# Mutating a nanobody against endoribonuclease YbeY

Target, bacterial endoribonuclease YbeY: MIFHIVNVLISQDEDIDLKINESDLTRCTRHINKELKTFRSKNPCLTVSLRFTSVKNMKKLNFSFSGVNKETNVLSFAPDLKEKDEKDNYVGDVAICVDVLKREAKHQNKDFLDHLLHLFTHGVLHLLGYTHGSDGKASEMEALEKQVLKKLGIEDPYQIEL

Starting nanobody, numbered sequentially along the chain: EVQLVESGGGLVQPGGSLRLSCVGSGRTDSIYSTGWYRQAPGQEPEFLARIFYFGALKYADSVKGRFTISRDLAKSTVYLQMDYLKPEDTAVYYCNAVLVRNRDEAWGQGTQVTVSS

Backbone model:
Amino acid sequence: MIFHIVNVLISQDEDIDLKINESDLTRCTRHINKELKTFRSKNPCLTVSLRFTSVKNMKKLNFSFSGVNKETNVLSFAPDLKEKDEKDNYVGDVAICVDVLKREAKHQNKDFLDHLLHLFTHGVLHLLGYTHGSDGKASEMEALEKQVLKKLGIEDPYQIEL
Amino acid sequence: EVQLVESGGGLVQPGGSLRLSCVGSGRTDSIYSTGWYRQAPGQEPEFLARIFYFGALKYADSVKGRFTISRDLAKSTVYLQMDYLKPEDTAVYYCNAVLVRNRDEAWGQGTQVTVSS
């Protein structure tokens, strides 16, 4: 029997009208759990907030969190650790900029949902403590992402260009 | 800079209800989360509830089911609805904001809640 260890709370900015099937995100998080060699010592129900936002608001978020006054495709941020209760498994937030997502999917010749699930997977892995940036760690994170997306039936995002 | 002002405290009988307000001013767009704490004389501060940037909620076990945190973003106000109050809930109640960058904090001045028969 497989337990869900990531629960997704979906929200959108007021000017965003994106229709997302919650079952796709739940299926995505189920595969993330499988590929992470997850622990089963306590039955943690991890919660992630997923926010769909605009270019304008993403610029504000990125500036506030990173000091960069520029939109980005996905941004991950964790809650204040001072108040983290081990029983209350809120992991953090993933914000996805809808217009950047659309632009990248079109430019990279990717299906919109496929690219969304890729960005979401990336954001969740970042919240769970995987880093992206060094060559060795980048390969491990990319391998994890690829395995999750493969279980979802999504083509390898790092080999589409041929 | 963010400034927070609590209100809504007072005297209430056991089993009664109060609604606290935390009104923010200044750079409220920089708030990552807003929470409520309480402190009785001679006691350590106790975490009660927190609302995060995108609406996620966290409650301490001691108040879960009796207290409800909510917000009105247009008014820059966070609320704490307190139901089924007990004498043990008597304390000064403080709101707290954690800011997006640096994890700096802002605190209100507190509002007294007294639950007495």

All structures and binding effects below were computed rather than measured, so they are at best informed estimates.

## 1. p.Phe54Tyr

The CDR2 mutation p.Phe54Tyr lowered predicted affinity, and the starting design remained the parent. Phe54 had rested against target Arg51, Leu61, Phe77, Asp93 and Ala95, whereas the variant could not be placed reliably. That site may have had no room or hydrogen-bond partner for an added hydroxyl.

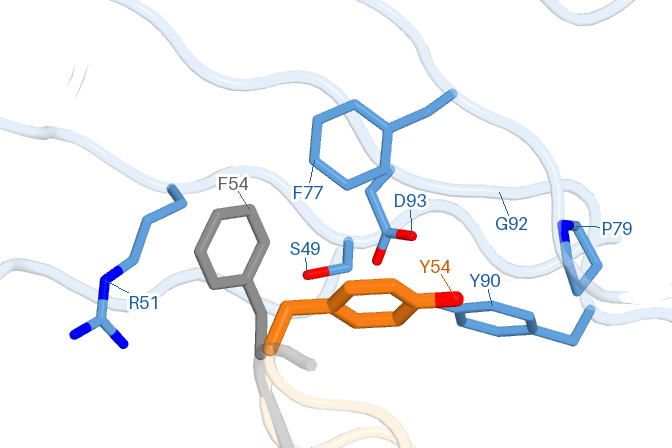
The p.Phe54Tyr variant laid onto the parent's pose, with the old side chain gray, the new one orange, and target residues including Arg51, Phe77 and Asp93 blue. The close-ups each come from a single predicted structure, whose polar contacts are dashed; the text follows the consensus of the predictions, so the two can differ.

## 2. p.Phe52Tyr

In CDR2, p.Phe52Tyr had a large positive predicted effect and was carried forward. Phe52 had touched target Pro79 and Tyr90; the tyrosine kept only Tyr90. Elsewhere, binder Tyr32 gained packing against target Asp93, while binder Lys58 lost packing against target Asp88. These small shifts did not readily explain so large a gain.

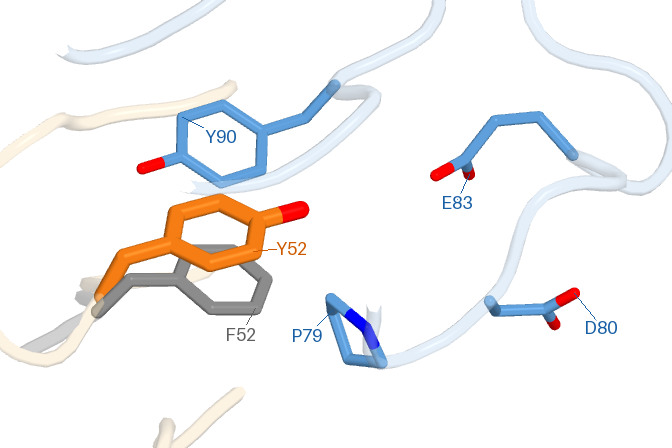
The p.Phe52Tyr site with target Pro79, Asp80, Glu83 and Tyr90.

## 3. p.Val100Asp

The CDR3 mutation p.Val100Asp was computed to be strongly unfavorable and was dropped. Valine had leaned on target Phe65, and with aspartate no dependable binding arrangement emerged. Stripping water from a carboxylate beside an aromatic ring was probably too costly.

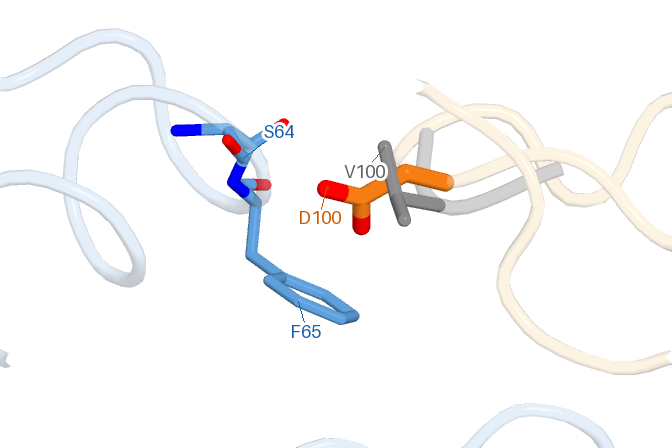
The p.Val100Asp variant laid onto the parent's pose, with target Ser64 and Phe65.

## 4. p.Tyr53Leu/p.Ala56Gly

The CDR2 variant p.Tyr53Leu/p.Ala56Gly outperformed the parent in silico and replaced it. Leu53 kept the tyrosine's contact with target Leu61 and also reached Phe77. Ala56 had sat against target Tyr90, whereas Gly56 only grazed it and Leu9. New hydrogen bonds joined the binder's Asp29 backbone to target Ser64, and binder Tyr32 to the target's Phe77 backbone. Smaller side chains may have let the loops settle, but neither mutation was tested alone.

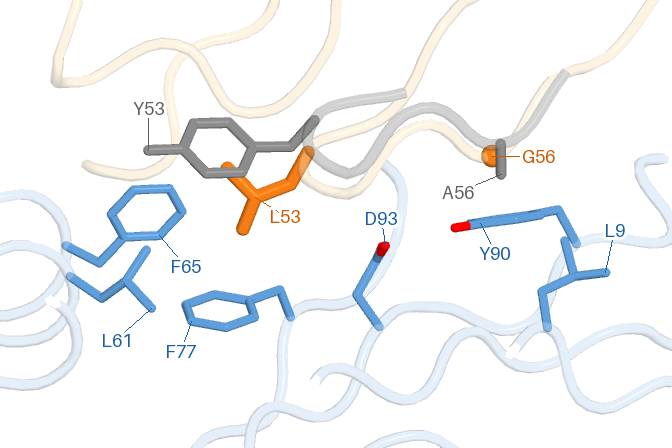
The p.Tyr53Leu/p.Ala56Gly sites with target Leu9, Leu61, Phe77 and Tyr90.

## 5. p.Lys58Thr

Predicted affinity was higher with p.Lys58Thr in CDR2, and the mutation was kept. Lysine's salt bridge to target Asp88 gave way to threonine packing against target Lys87 and Tyr90. Binder Tyr37 gained a hydrogen bond to target Glu86, as did the binder's Phe54 backbone to target Asp93. A closer fit around the short side chain apparently outweighed the lost charge pair.

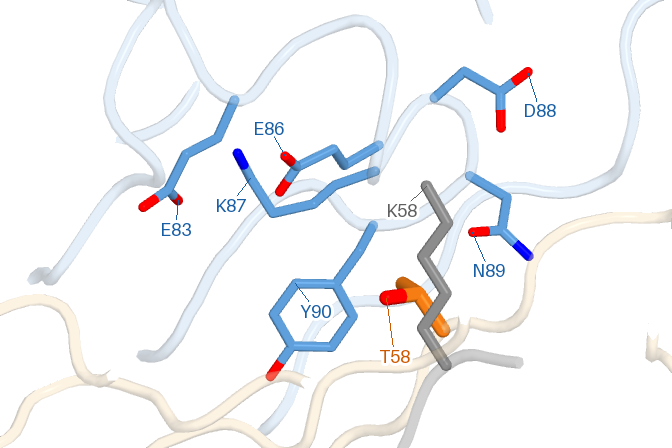
The p.Lys58Thr site with target Glu86, Lys87, Asp88 and Tyr90.

## 6. p.Leu53Glu/p.Arg103Lys

The predicted effect of p.Leu53Glu/p.Arg103Lys was strongly negative, so the parent stood. Leu53 had contacted target Phe65 and Phe77, while Arg103 in CDR3 had hydrogen-bonded to the target's Ala78 backbone and lain against Asp80. The variant gave no trustworthy complex. Charge beside the aromatic rings, loss of arginine's guanidinium group, or both could have been responsible.

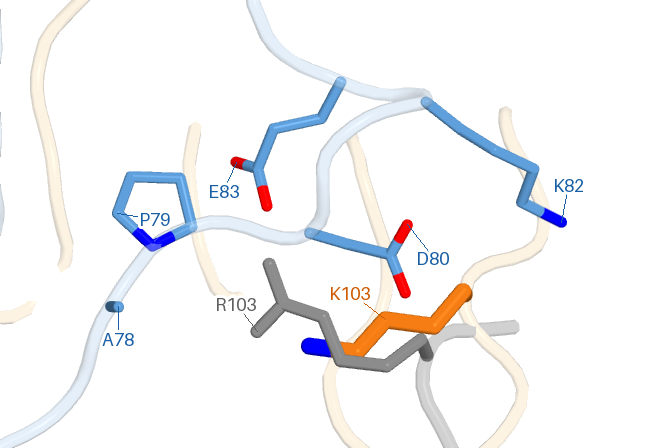
The p.Arg103Lys site with target Ala78, Pro79 and Asp80.

## 7. p.Thr58Gln

The p.Thr58Gln variant underperformed in silico and was set aside. Glutamine hydrogen-bonded to target Asp88 but gave up threonine's contacts with Lys87 and Tyr90. Binder Tyr37 lost its bond to target Glu86, and binder Glu105 came near the like-charged target Glu83. As with lysine, a long side chain reaching Asp88 seemed to compromise the surrounding fit.

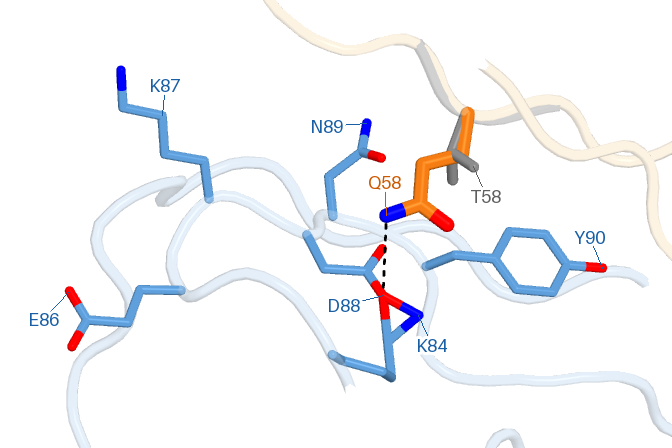
The p.Thr58Gln site with target Glu86, Lys87, Asp88 and Tyr90.

## 8. p.Val100Leu/p.Glu105Asp

In CDR3, p.Val100Leu/p.Glu105Asp was computed to be favorable and became the parent. Leu100 retained valine's contact with target Ser64 and exchanged Phe65 for Phe77. Asp105 lost glutamate's salt bridge to target Lys82 and found no lasting partner, while binder Phe54 released target Leu61 and Phe77. Leucine's longer reach may have compensated, although the two mutations' contributions could not be separated.

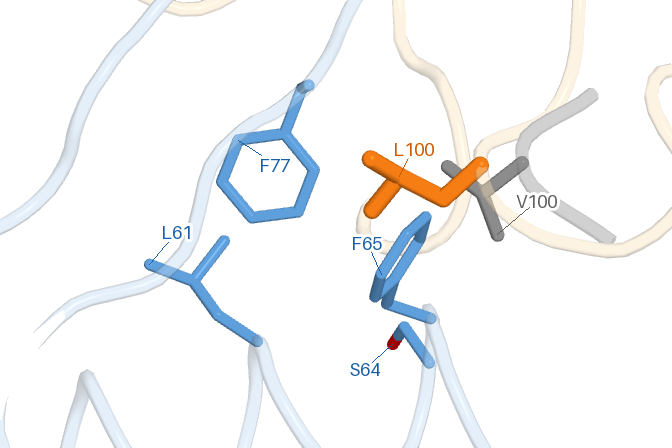
The p.Val100Leu site with target Ser64, Phe65 and Phe77.

## 9. p.Leu100Thr/p.Asp104Gly

With p.Leu100Thr/p.Asp104Gly in CDR3, predicted affinity was lower, and the parent was retained. Thr100 hydrogen-bonded to the target's Ser64 backbone and touched Phe65 instead of Phe77. Binder position 104 had no persistent target contact in either form, but neighboring Arg103 lost its packing against target Asp80. Reduced hydrophobic surface or a loop loosened by glycine might have offset the new bond.

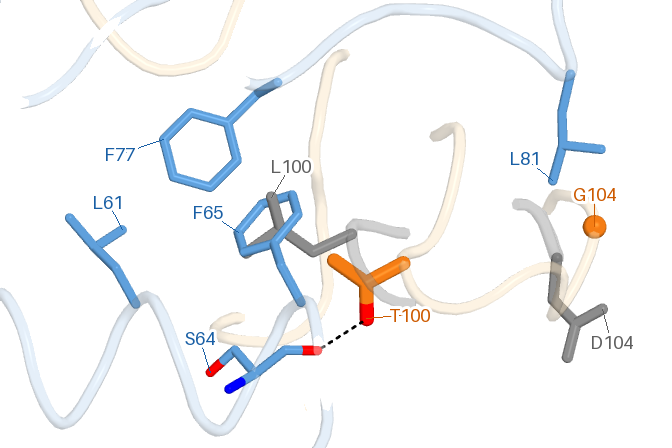
The p.Leu100Thr/p.Asp104Gly sites with target Ser64, Phe65 and Phe77.

## 10. p.Phe54Val/p.Arg103Ile

The pair p.Phe54Val/p.Arg103Ile had a large negative predicted effect and was discarded. Phe54 had fitted against target Arg51, Asp93, Val94 and Ala95, and Arg103 had bonded to the target's Ala78 backbone. The variant's placement was uncertain. Valine fills less space than a phenyl ring, and isoleucine's side chain cannot hydrogen-bond, so either change could have hurt.

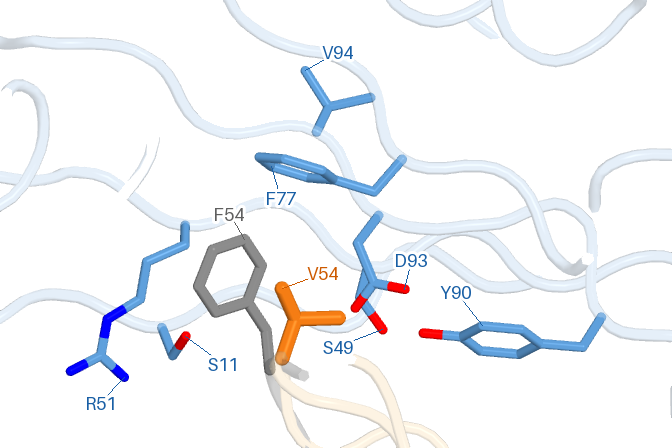
The p.Phe54Val site, with the variant laid onto the parent's pose, beside target Arg51, Asp93 and Val94.

## 11. p.Tyr52Phe/p.Phe54Ile

Predicted affinity fell sharply with p.Tyr52Phe/p.Phe54Ile, leaving the parent unchanged. Tyr52 had touched target Pro79 and Tyr90, and Phe54 had occupied the site around target Asp93; the variant had no well-defined orientation. Reversing the earlier gain at 52 and removing the ring at 54 plausibly both contributed.

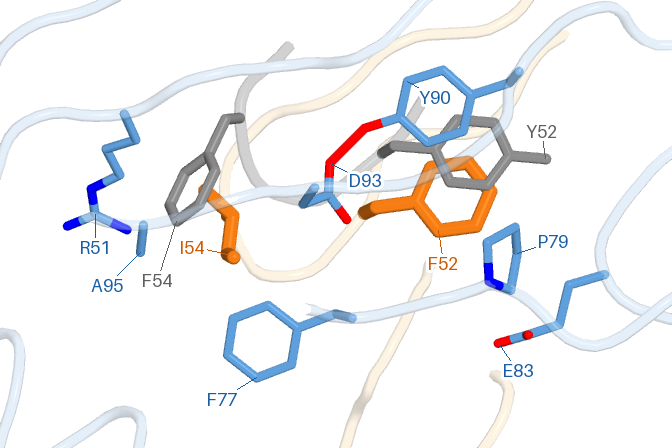
The p.Tyr52Phe/p.Phe54Ile sites with target Arg51, Pro79, Tyr90 and Asp93.

## 12. p.Gly56Pro/p.Arg101Leu

The combination p.Gly56Pro/p.Arg101Leu was computed to be highly unfavorable and was not kept. Pro56 pressed against target Leu9 and Tyr90, which glycine had only brushed, and Leu101 in CDR3 met target Ser66 where arginine had met Phe65. Binder Phe54 gained packing but lost its backbone hydrogen bond to target Asp93. Proline's rigidity may have distorted CDR2, though losing the arginine could also have mattered.

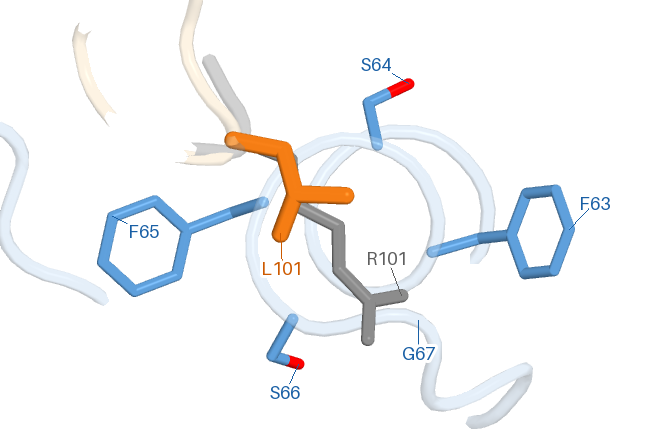
The p.Arg101Leu site with target Ser64, Phe65 and Ser66.

## 13. p.Tyr32Leu

The CDR1 variant p.Tyr32Leu underperformed by a wide margin in silico and was dropped. Leucine still touched target Phe77, Ala78 and Pro79 and added Phe65, but tyrosine's hydrogen bonds to target Asp93 and the Phe77 backbone disappeared. The nanobody shifted, and its Tyr37, Phe47 and Arg50 lost their interactions with target Glu86. Tyrosine's polar contacts therefore appeared to hold the wider interface in register.

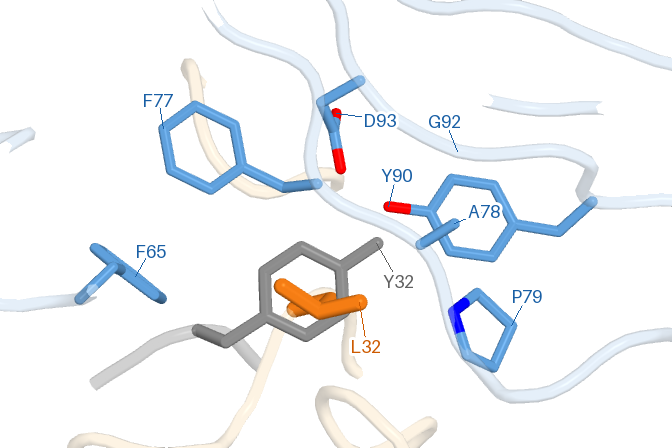
The p.Tyr32Leu site with target Phe77, Ala78, Pro79 and Asp93.

## 14. p.Tyr52Gln/p.Leu53Val

For p.Tyr52Gln/p.Leu53Val, predicted affinity was much lower, and the parent stayed. Tyr52 had covered target Pro79 and Tyr90, and Leu53 had reached target Phe77. No convincing complex was obtained, perhaps because glutamine lacked a flat aromatic face, valine was too short, or both.

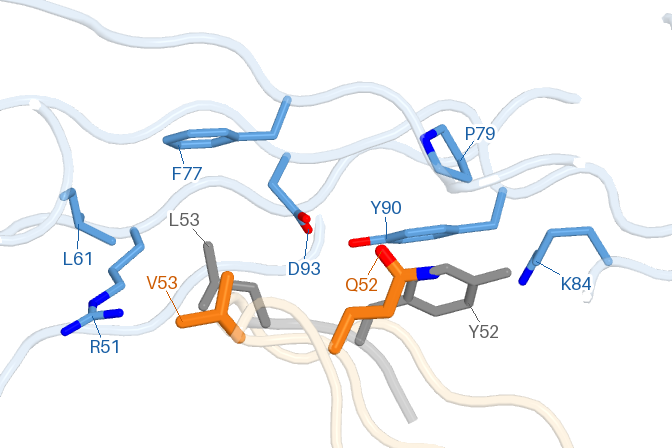
The p.Tyr52Gln/p.Leu53Val sites with target Phe77, Pro79 and Tyr90.

## 15. p.Leu53Tyr/p.Val98Leu

The predicted effect of p.Leu53Tyr/p.Val98Leu was negative, and neither mutation was retained. Binder position 53 switched from target Phe77 to Leu61, and position 98 in CDR3 from target Glu83 to Pro79. The nanobody moved, its Tyr32 losing the bond to the target's Phe77 backbone and its Tyr37 bonding to target Asp85 instead of Glu86. Extra bulk at either site may have displaced it.

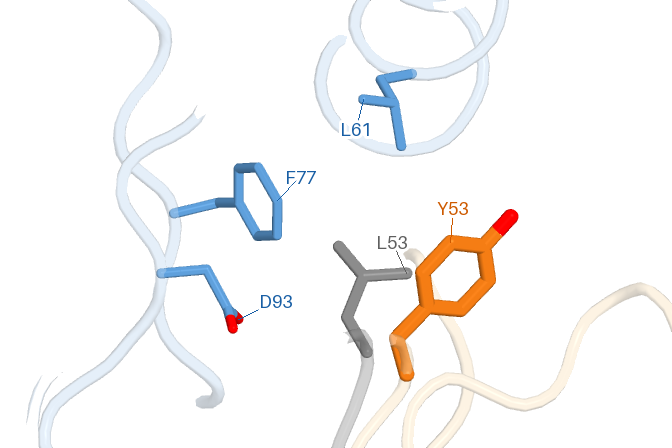
The p.Leu53Tyr site with target Leu61, Phe77 and Asp93.

## What the predictions favor

The best design was variant 8, which far outperformed the start in silico and had a confidently modelled interface. It carried p.Phe52Tyr/p.Tyr53Leu/p.Ala56Gly/p.Lys58Thr/p.Val100Leu/p.Glu105Asp.

Its sequence: EVQLVESGGGLVQPGGSLRLSCVGSGRTDSIYSTGWYRQAPGQEPEFLARIYLFGGLTYADSVKGRFTISRDLAKSTVYLQMDYLKPEDTAVYYCNAVLLRNRDDAWGQGTQVTVSS

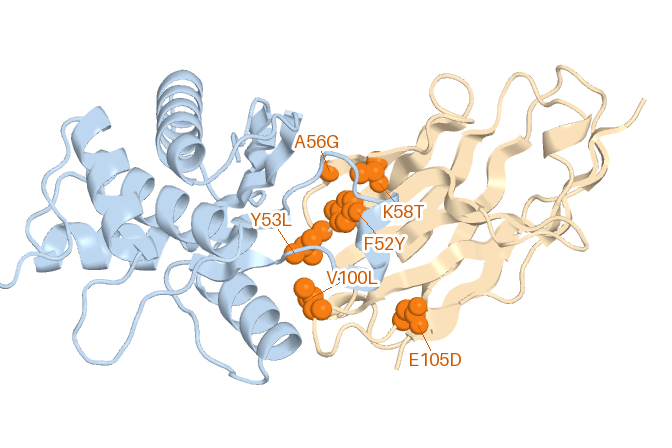
The final complex, with the target pale blue, the binder pale orange and side chains differing from the start as orange spheres.

The predictions favored an aromatic core on the binder: Tyr32 hydrogen-bonded to target Asp93 and the Phe77 backbone, Tyr52 against target Pro79 and Tyr90, and Phe54 against target Arg51 and Asp93 to Ala95. At binder position 58, compact threonine beside target Tyr90 was preferred to lysine or glutamine.

Leucines at 53 and 100, both against target Phe77, and glycine at 56 were also favored, though only tested in paired mutations. Around this core, binder Arg50 paired with target Glu83 and Glu86, framework Tyr37 and Phe47 engaged the same Glu86, and binder Arg103 held the target's Ala78 backbone.

Single mutations argued against leucine at binder position 32, an added hydroxyl at 54 and negative charge at 100. Paired ones cautioned, less specifically, against aliphatic residues at 54, glutamine at 52, glutamate at 53, proline at 56 and replacing Arg103. The salt bridges from binder positions 58 and 105 appeared dispensable, so the predictions favored preserving the core's packing and hydrogen bonds over keeping every charge pair.